Target, the ribonuclease P protein component from Gammaproteobacteria: MLGFTKRSRLLNACDYQAVFAGPTARASHPNILLLARSNDLGCPRLGLVIAKKNVRQACQRNRIKRVIRESFRHQQDYIGSIDVIVLARRNLDQLSNPELFQLLSKQWRRLHKSQNKHDKADRISAQS

Starting nanobody: QVQLQESGGGLVQAGGSLRLSCAASGRASSLLSMGWFRQAPGKEREFVAAVDFVLEETYYADSVKGRFTISRDNAKNTVFLQMNSLKPEDTAVYYCAGSTRYGDVSDPGQYNYWGKGTQVTVSS

Predicted structure:
Amino acid sequence: MLGFTKRSRLLNACDYQAVFAGPTARASHPNILLLARSNDLGCPRLGLVIAKKNVRQACQRNRIKRVIRESFRHQQDYIGSIDVIVLARRNLDQLSNPELFQLLSKQWRRLHKSQNKHDKADRISAQS
Amino acid sequence: QVQLQESGGGLVQAGGSLRLSCAASGRASSLLSMGWFRQAPGKEREFVAAVDFVLEETYYADSVKGRFTISRDNAKNTVFLQMNSLKPEDTAVYYCAGSTRYGDVSDPGQYNYWGKGTQVTVSS
Repeated sequence: MLGFTKRSRLLNACDYQAVFAGPTARASHPNILLLARSNDLGCPRLGLVIAKKNVRQACQRNRIKRVIRESFRHQQDYIGSIDVIVLARRNLDQLSNPELFQLLSKQWRRLHKSQNKHDKADRISAQS
Repeated sequence: QVQLQESGGGLVQAGGSLRLSCAASGRASSLLSMGWFRQAPGKEREFVAAVDFVLEETYYADSVKGRFTISRDNAKNTVFLQMNSLKPEDTAVYYCAGSTRYGDVSDPGQYNYWGKGTQVTVSS
């Protein structure tokens, strides 16, 4: 079983800023946002933004981070070669762990579809 | 290369209203947030309200909640601050700020572009 390692994490502010400045995929939901940018590493990397303004209790922020990391670990092969930032929106902490896992599973699929649309558009533009 | 220009300041009696505007130009599409800060004479600049463009969320200082509303024109890079039920304590220079970095929208150090400010004076 693959663990969540340093290679699977965004390491610095430059990595986060690159995703914010030029995302190639997104999956939006009222309680959570996933932003992603393709990378050349052959594997996904994960960053988290679980801000106090959206999840007030520290224990809830830690719980949510743990669930997101576990969901990401199970889906690494499916997610593909992208840097992904997962941002909490308001009321994310009202979801139970099973509900969070189910939500994230749907968002990984939506994110994958969003990246595929972007990759198809890039191939068409390059052939022109 | 983002330029911010405020308008809409002025003199108003307590209980009145004003609407501030901040137009962003240049490479304004690169902004990840915009907000309003204010500074009264002899005081430090304080957070008033902000829009996080990534999450599409608004944030307010406790002192203005329920009285002020920040909004964004989706078609243009302009934010507005509707200020209702104004008090003499709201008297300050109001600054528009914009950031190309993602972070805490209430932290003035997060913002890399600033307007020149517009005076709001609330008389009793």

The site combined a hydrophobic patch (target Phe20 in a helix, Leu33 and Leu87 in strands) with helical Gln17 and the mostly basic loop residues Lys53, Asn54, Arg89 and Arg90. All structures and outcomes were computed, and none was measured. Numbering is sequential along each chain, not by an antibody scheme, and every replacement was in the binder.

The first design changed three CDR2 residues: valine 54 to isoleucine, leucine 55 to arginine and glutamate 57 to asparagine. Val54 had touched target Phe20, and Glu57 had hydrogen-bonded to target Asn54. Leu55 had rested against target Leu33 and Leu87, its backbone bonding to Arg89. Predicted affinity fell sharply, and no reliable pose emerged. Charge on the hydrophobic patch was one possible cause.

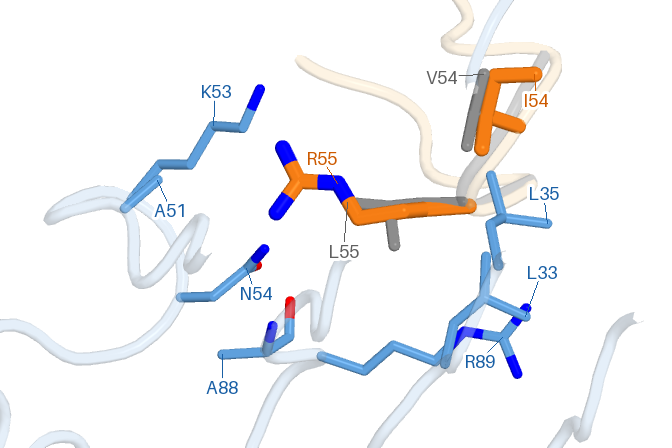
Leucine 55 to arginine and valine 54 to isoleucine on the starting pose, with old side chains gray, new ones orange and target residues, including Leu33 and Arg89, blue. Only one of the repeated predictions is pictured each time, with dashes for its possible hydrogen bonds; the text counts only contacts that most of the models share.

The second design combined leucine 55 to arginine with leucine 32 to serine and tyrosine 59 to serine. Leu32 in CDR1 had contacted target Phe20, and Tyr59 in CDR2 target Lys53. Predicted binding was reduced and the pose uncertain, perhaps because all three replacements sacrificed nonpolar packing.

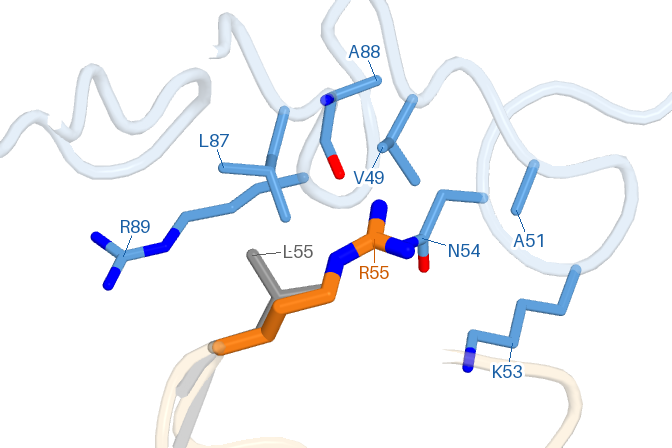
Leucine 55 to arginine on the starting pose, near target Leu87 and Arg89.

Next came glycine 103 to aspartate, at a CDR3 position that had only grazed target Lys53. The design underperformed in silico. Its contacts were unresolved, but the loop may have needed glycine's flexibility.

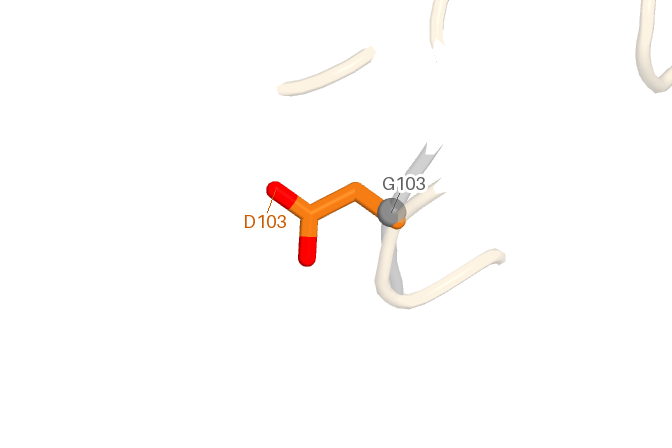
Glycine 103 to aspartate on the starting pose, with no target residue close enough to draw.

Changing tyrosine 102 to glutamate removed a CDR3 ring that had lain against target Phe20 and Leu87. Predicted affinity fell. The binder could not be placed reliably, and a carboxylate probably suited these nonpolar neighbors poorly.

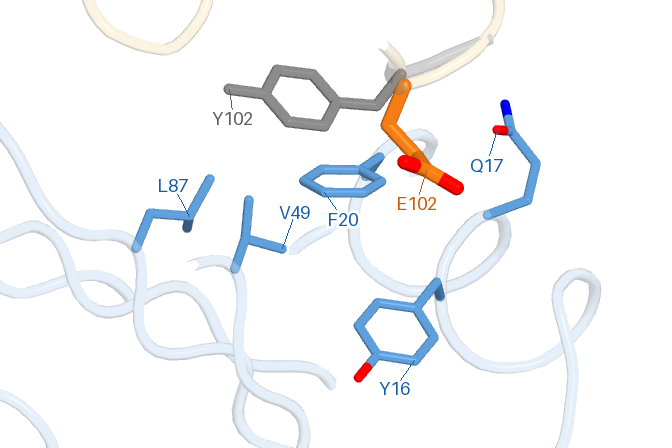
Tyrosine 102 to glutamate on the starting pose, near target Phe20 and Leu87.

Tyrosine 102 to phenylalanine kept that ring without its hydroxyl. This was predicted to destabilize the complex and left the pose in doubt. The hydroxyl apparently mattered, although the starting contacts did not explain why.

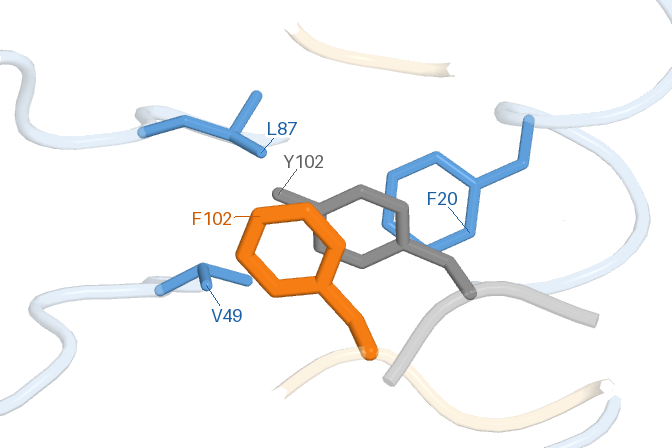
Tyrosine 102 to phenylalanine, with target Phe20, Val49 and Leu87.

Tyrosine 102 to leucine offered the same patch an aliphatic side chain. Predicted binding was reduced, with no dependable pose, suggesting that hydrophobicity alone could not substitute for tyrosine.

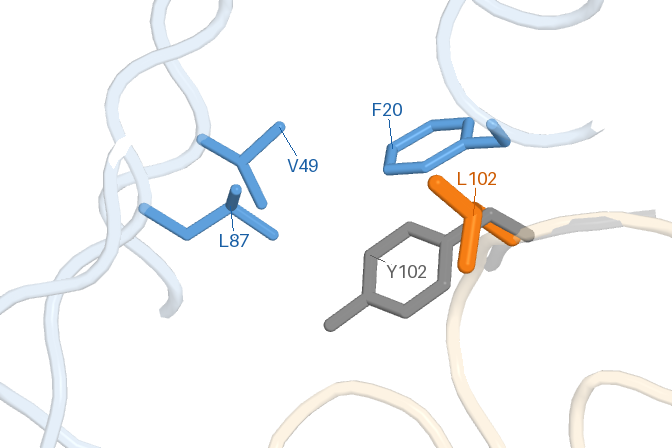
Tyrosine 102 to leucine on the starting pose, near target Phe20 and Leu87.

Another design altered three residues touching the hydrophobic patch: valine 54 to arginine, leucine 55 to asparagine and tyrosine 102 to glutamine. It underperformed greatly in silico. No clear binding mode remained, plausibly because a nonpolar face had become polar.

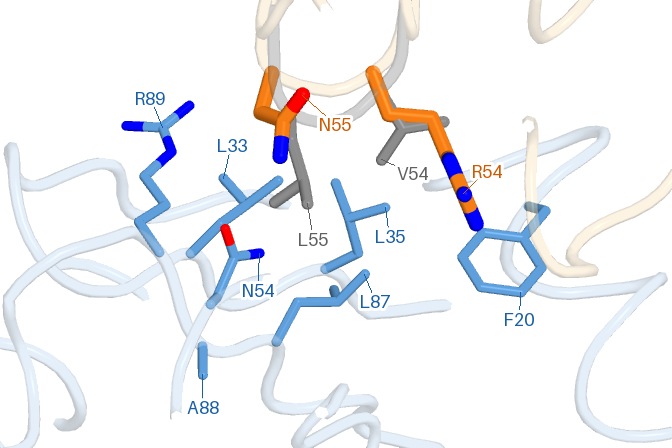
Valine 54 to arginine and leucine 55 to asparagine on the starting pose, near target Phe20, Leu33 and Leu87.

Leucine 55 to glutamate changed only the side chain facing target Leu33 and Leu87. Predicted affinity fell, and the placement was uncertain. Any attraction to nearby target Arg89 seemingly failed to offset the lost packing.

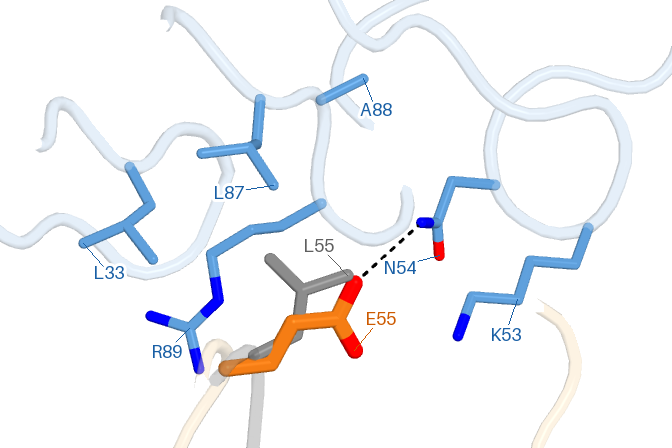
Leucine 55 to glutamate, with target Leu33, Leu87 and Arg89.

Leucine 32 to glycine, leucine 55 to tyrosine and glutamate 57 to aspartate together altered residues touching target Phe20, the strand leucines and Asn54, respectively. Predicted binding was reduced. With the new contacts unresolved, lost packing at 32 and crowding at 55 were both possible causes.

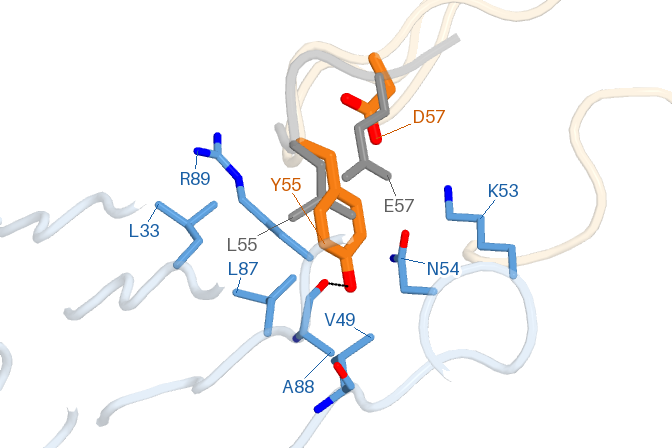
Leucine 55 to tyrosine and glutamate 57 to aspartate, with target Leu33, Asn54 and Leu87.

Leucine 55 to phenylalanine enlarged the hydrophobic group beside target Leu33 and Leu87. The design underperformed in silico and lacked a trustworthy pose. Leucine's shape probably fitted better than a flat ring.

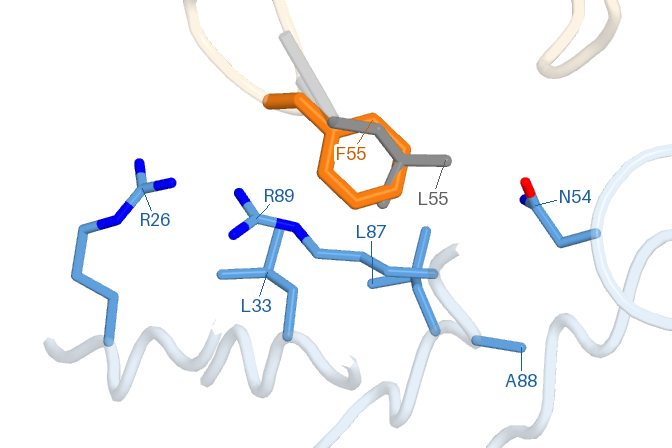
Leucine 55 to phenylalanine, with target Arg26, Leu33 and Leu87.

The starting nanobody, still the best design so far, next received glutamate 57 to threonine, replacing the hydrogen-bond partner of target Asn54. Predicted affinity rose sharply, and the replacement was kept. Thr57 merely brushed target Arg90, but binder Tyr59 now hydrogen-bonded to target Asn54. Target Lys53 traded its salt bridge with binder Asp52 for one with Asp104 and gained a hydrogen bond from binder Ser106. The benefit probably arose from this rearrangement, which a smaller, neutral residue may have allowed.

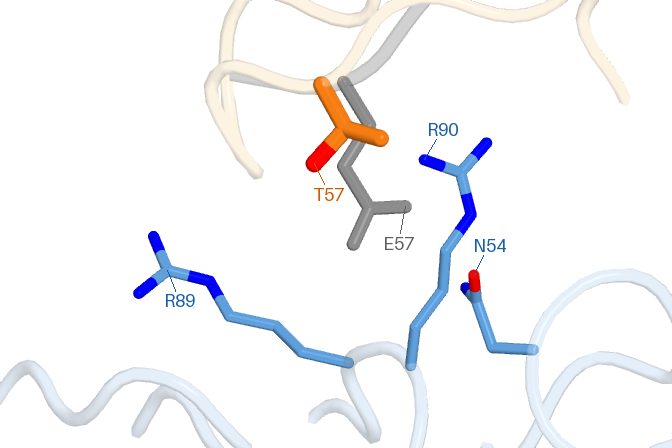
Glutamate 57 to threonine, with target Asn54, Arg89 and Arg90.

Onto this design went leucine 32 to lysine, threonine 57 to glutamine and arginine 101 to leucine. Leu32 had leaned on target Phe20, while Thr57 and Arg101 had scarcely reached target Arg90 and Gln17, respectively. Predicted binding was improved, making this the best design so far. Lys32 still lay against target Phe20 and hydrogen-bonded to its backbone. Gln57 stretched along target Arg89 and Arg90, bonding to Asn54 and the Arg90 backbone. Leu101 covered target Gln17, whose hydrogen bond shifted from the binder backbone at Thr100 to that at Tyr102. Longer polar reach and added packing may both have helped, but no replacement was isolated.

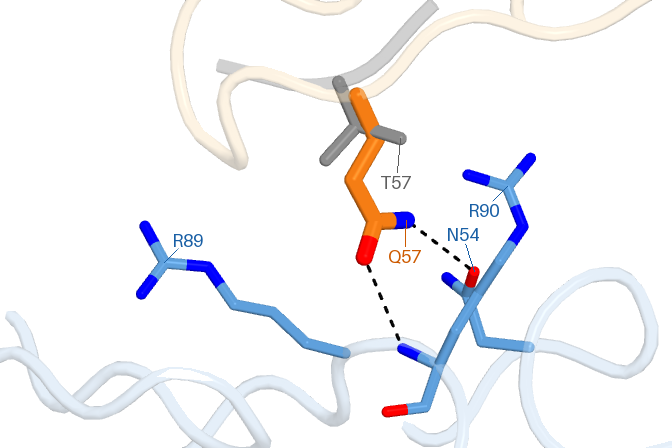
Threonine 57 to glutamine, with target Asn54, Arg89 and Arg90.

The following design added threonine 58 to serine, tyrosine 102 to arginine and aspartate 104 to glutamate. The Thr58 backbone had bonded to target Arg90, Tyr102 had engaged target Gln17, Phe20 and Leu87, and Asp104 by then only skimmed target Lys53. The set was predicted to destabilize the complex strongly. Its pose was unreliable, with loss of the tyrosine a likely contributor, given the earlier single replacements.

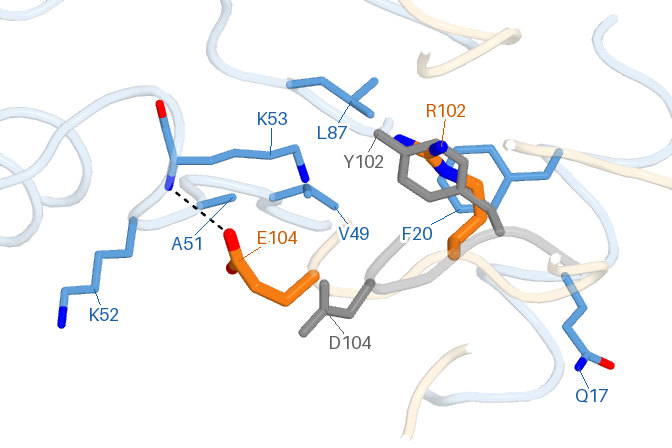
Tyrosine 102 to arginine and aspartate 104 to glutamate, with target Phe20, Lys53 and Leu87.

Serine 30 to threonine modified a CDR1 residue without persistent target contact. Predicted binding was essentially unchanged, and serine was retained. Thr30 formed no lasting contact either, which probably explained the tolerance.

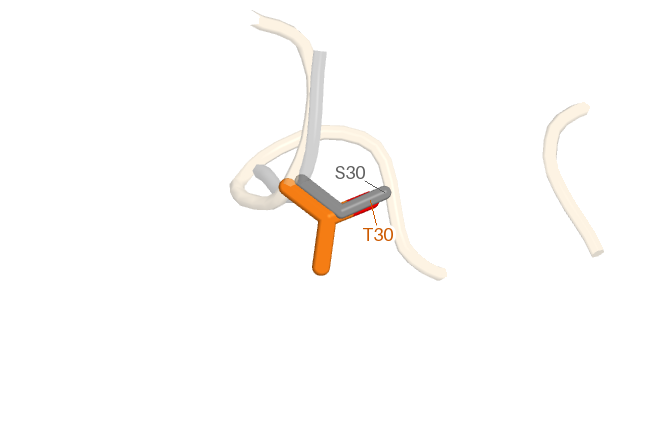
Serine 30 to threonine, with no target residue within drawing range.

Leucine 55 to valine, threonine 58 to alanine and serine 106 to tryptophan were then combined. Leu55 had engaged target Leu33, Leu87 and Arg89, while Thr58 and Ser106 had hydrogen-bonded to target Arg90 and Lys53, respectively. Predicted affinity fell steeply, leaving no credible pose. Valine may have been too short for the patch, though the other replacements could also have been responsible.

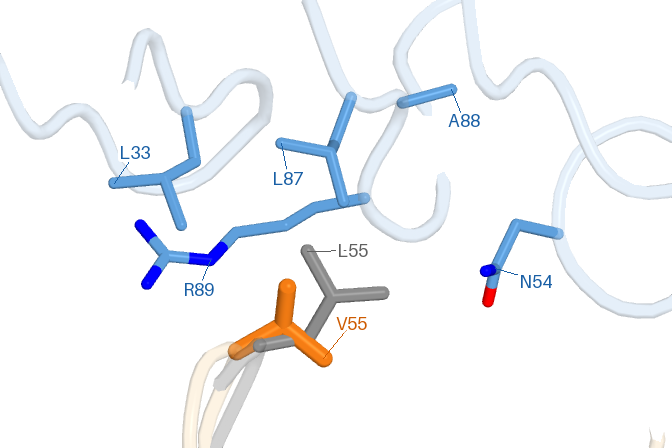
Leucine 55 to valine on the earlier design's pose, near target Leu33 and Leu87.

Phenylalanine 53 to leucine changed a CDR2 residue that had made no consistent contact with the target. Predicted binding was greatly reduced. Leu53 made none either, but binder Val54 lost its packing with target Phe20, as did binder Leu101 with target Gln17. The ring probably supported the binding loops from within.

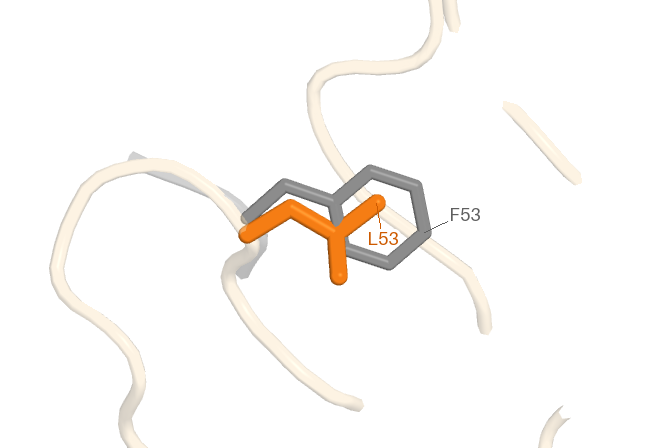
Phenylalanine 53 to leucine, with no target residue near enough to show.

Serine 106 to leucine removed the CDR3 hydroxyl that had bonded to target Lys53. The design outperformed the best design so far in silico and was kept. Leu106 lay against target Lys53, and binder Tyr59 gained packing with target Asn54. Lysine's long hydrocarbon stem likely offered leucine a useful surface.

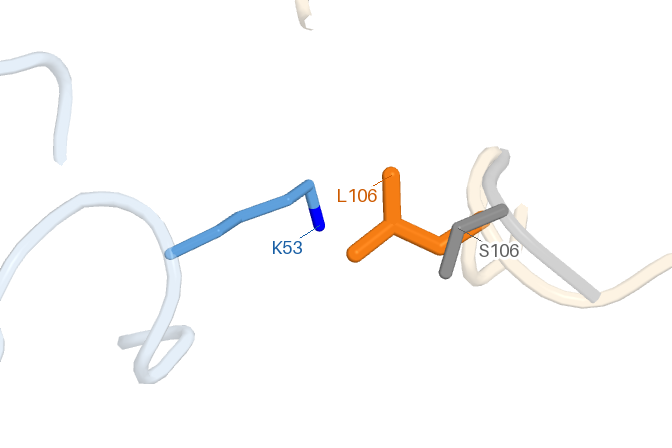
Serine 106 to leucine, with target Lys53.

The best design overall, with Lys32, Gln57, Leu101 and Leu106, had a confidently modelled interface and far outperformed the start in silico: QVQLQESGGGLVQAGGSLRLSCAASGRASSLKSMGWFRQAPGKEREFVAAVDFVLEQTYYADSVKGRFTISRDNAKNTVFLQMNSLKPEDTAVYYCAGSTLYGDVLDPGQYNYWGKGTQVTVSS

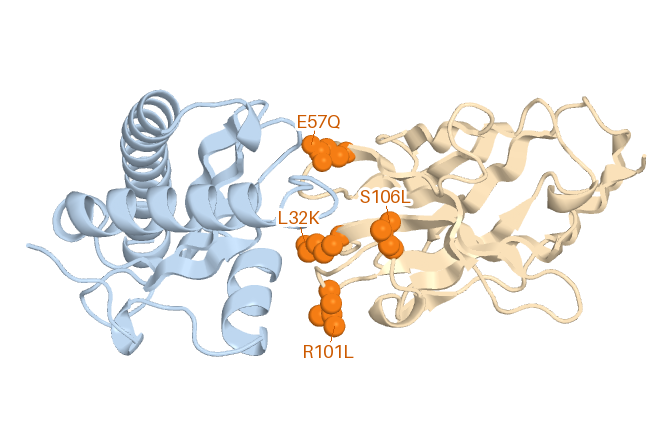
The final complex, with the target pale blue, the binder pale orange and side chains differing from the start as orange spheres.

For this target, the predictions favored closely fitting residues on the hydrophobic patch: binder Leu55 against target Leu33 and Leu87, and binder Tyr102 against target Phe20 and Leu87, with binder Phe53 as a probable support. At the helix, they favored a combination in which binder Lys32 reached the target Phe20 backbone and nonpolar Leu101 covered target Gln17.

Along the basic loops, the preferred binder had a neutral polar residue at 57, an aromatic Tyr59 against target Lys53, Asn54 and Arg90, and backbone hydrogen bonds from positions 55 and 58. Its Glu56 and Asp104 formed salt bridges with target Arg89 and Lys53, while hydrophobic Leu106 flanked that lysine. The predictions argued against charge or aromatic bulk at 55, even conservative replacement of Tyr102, shrinking Phe53, and adding acid at 103 merely because the site was basic.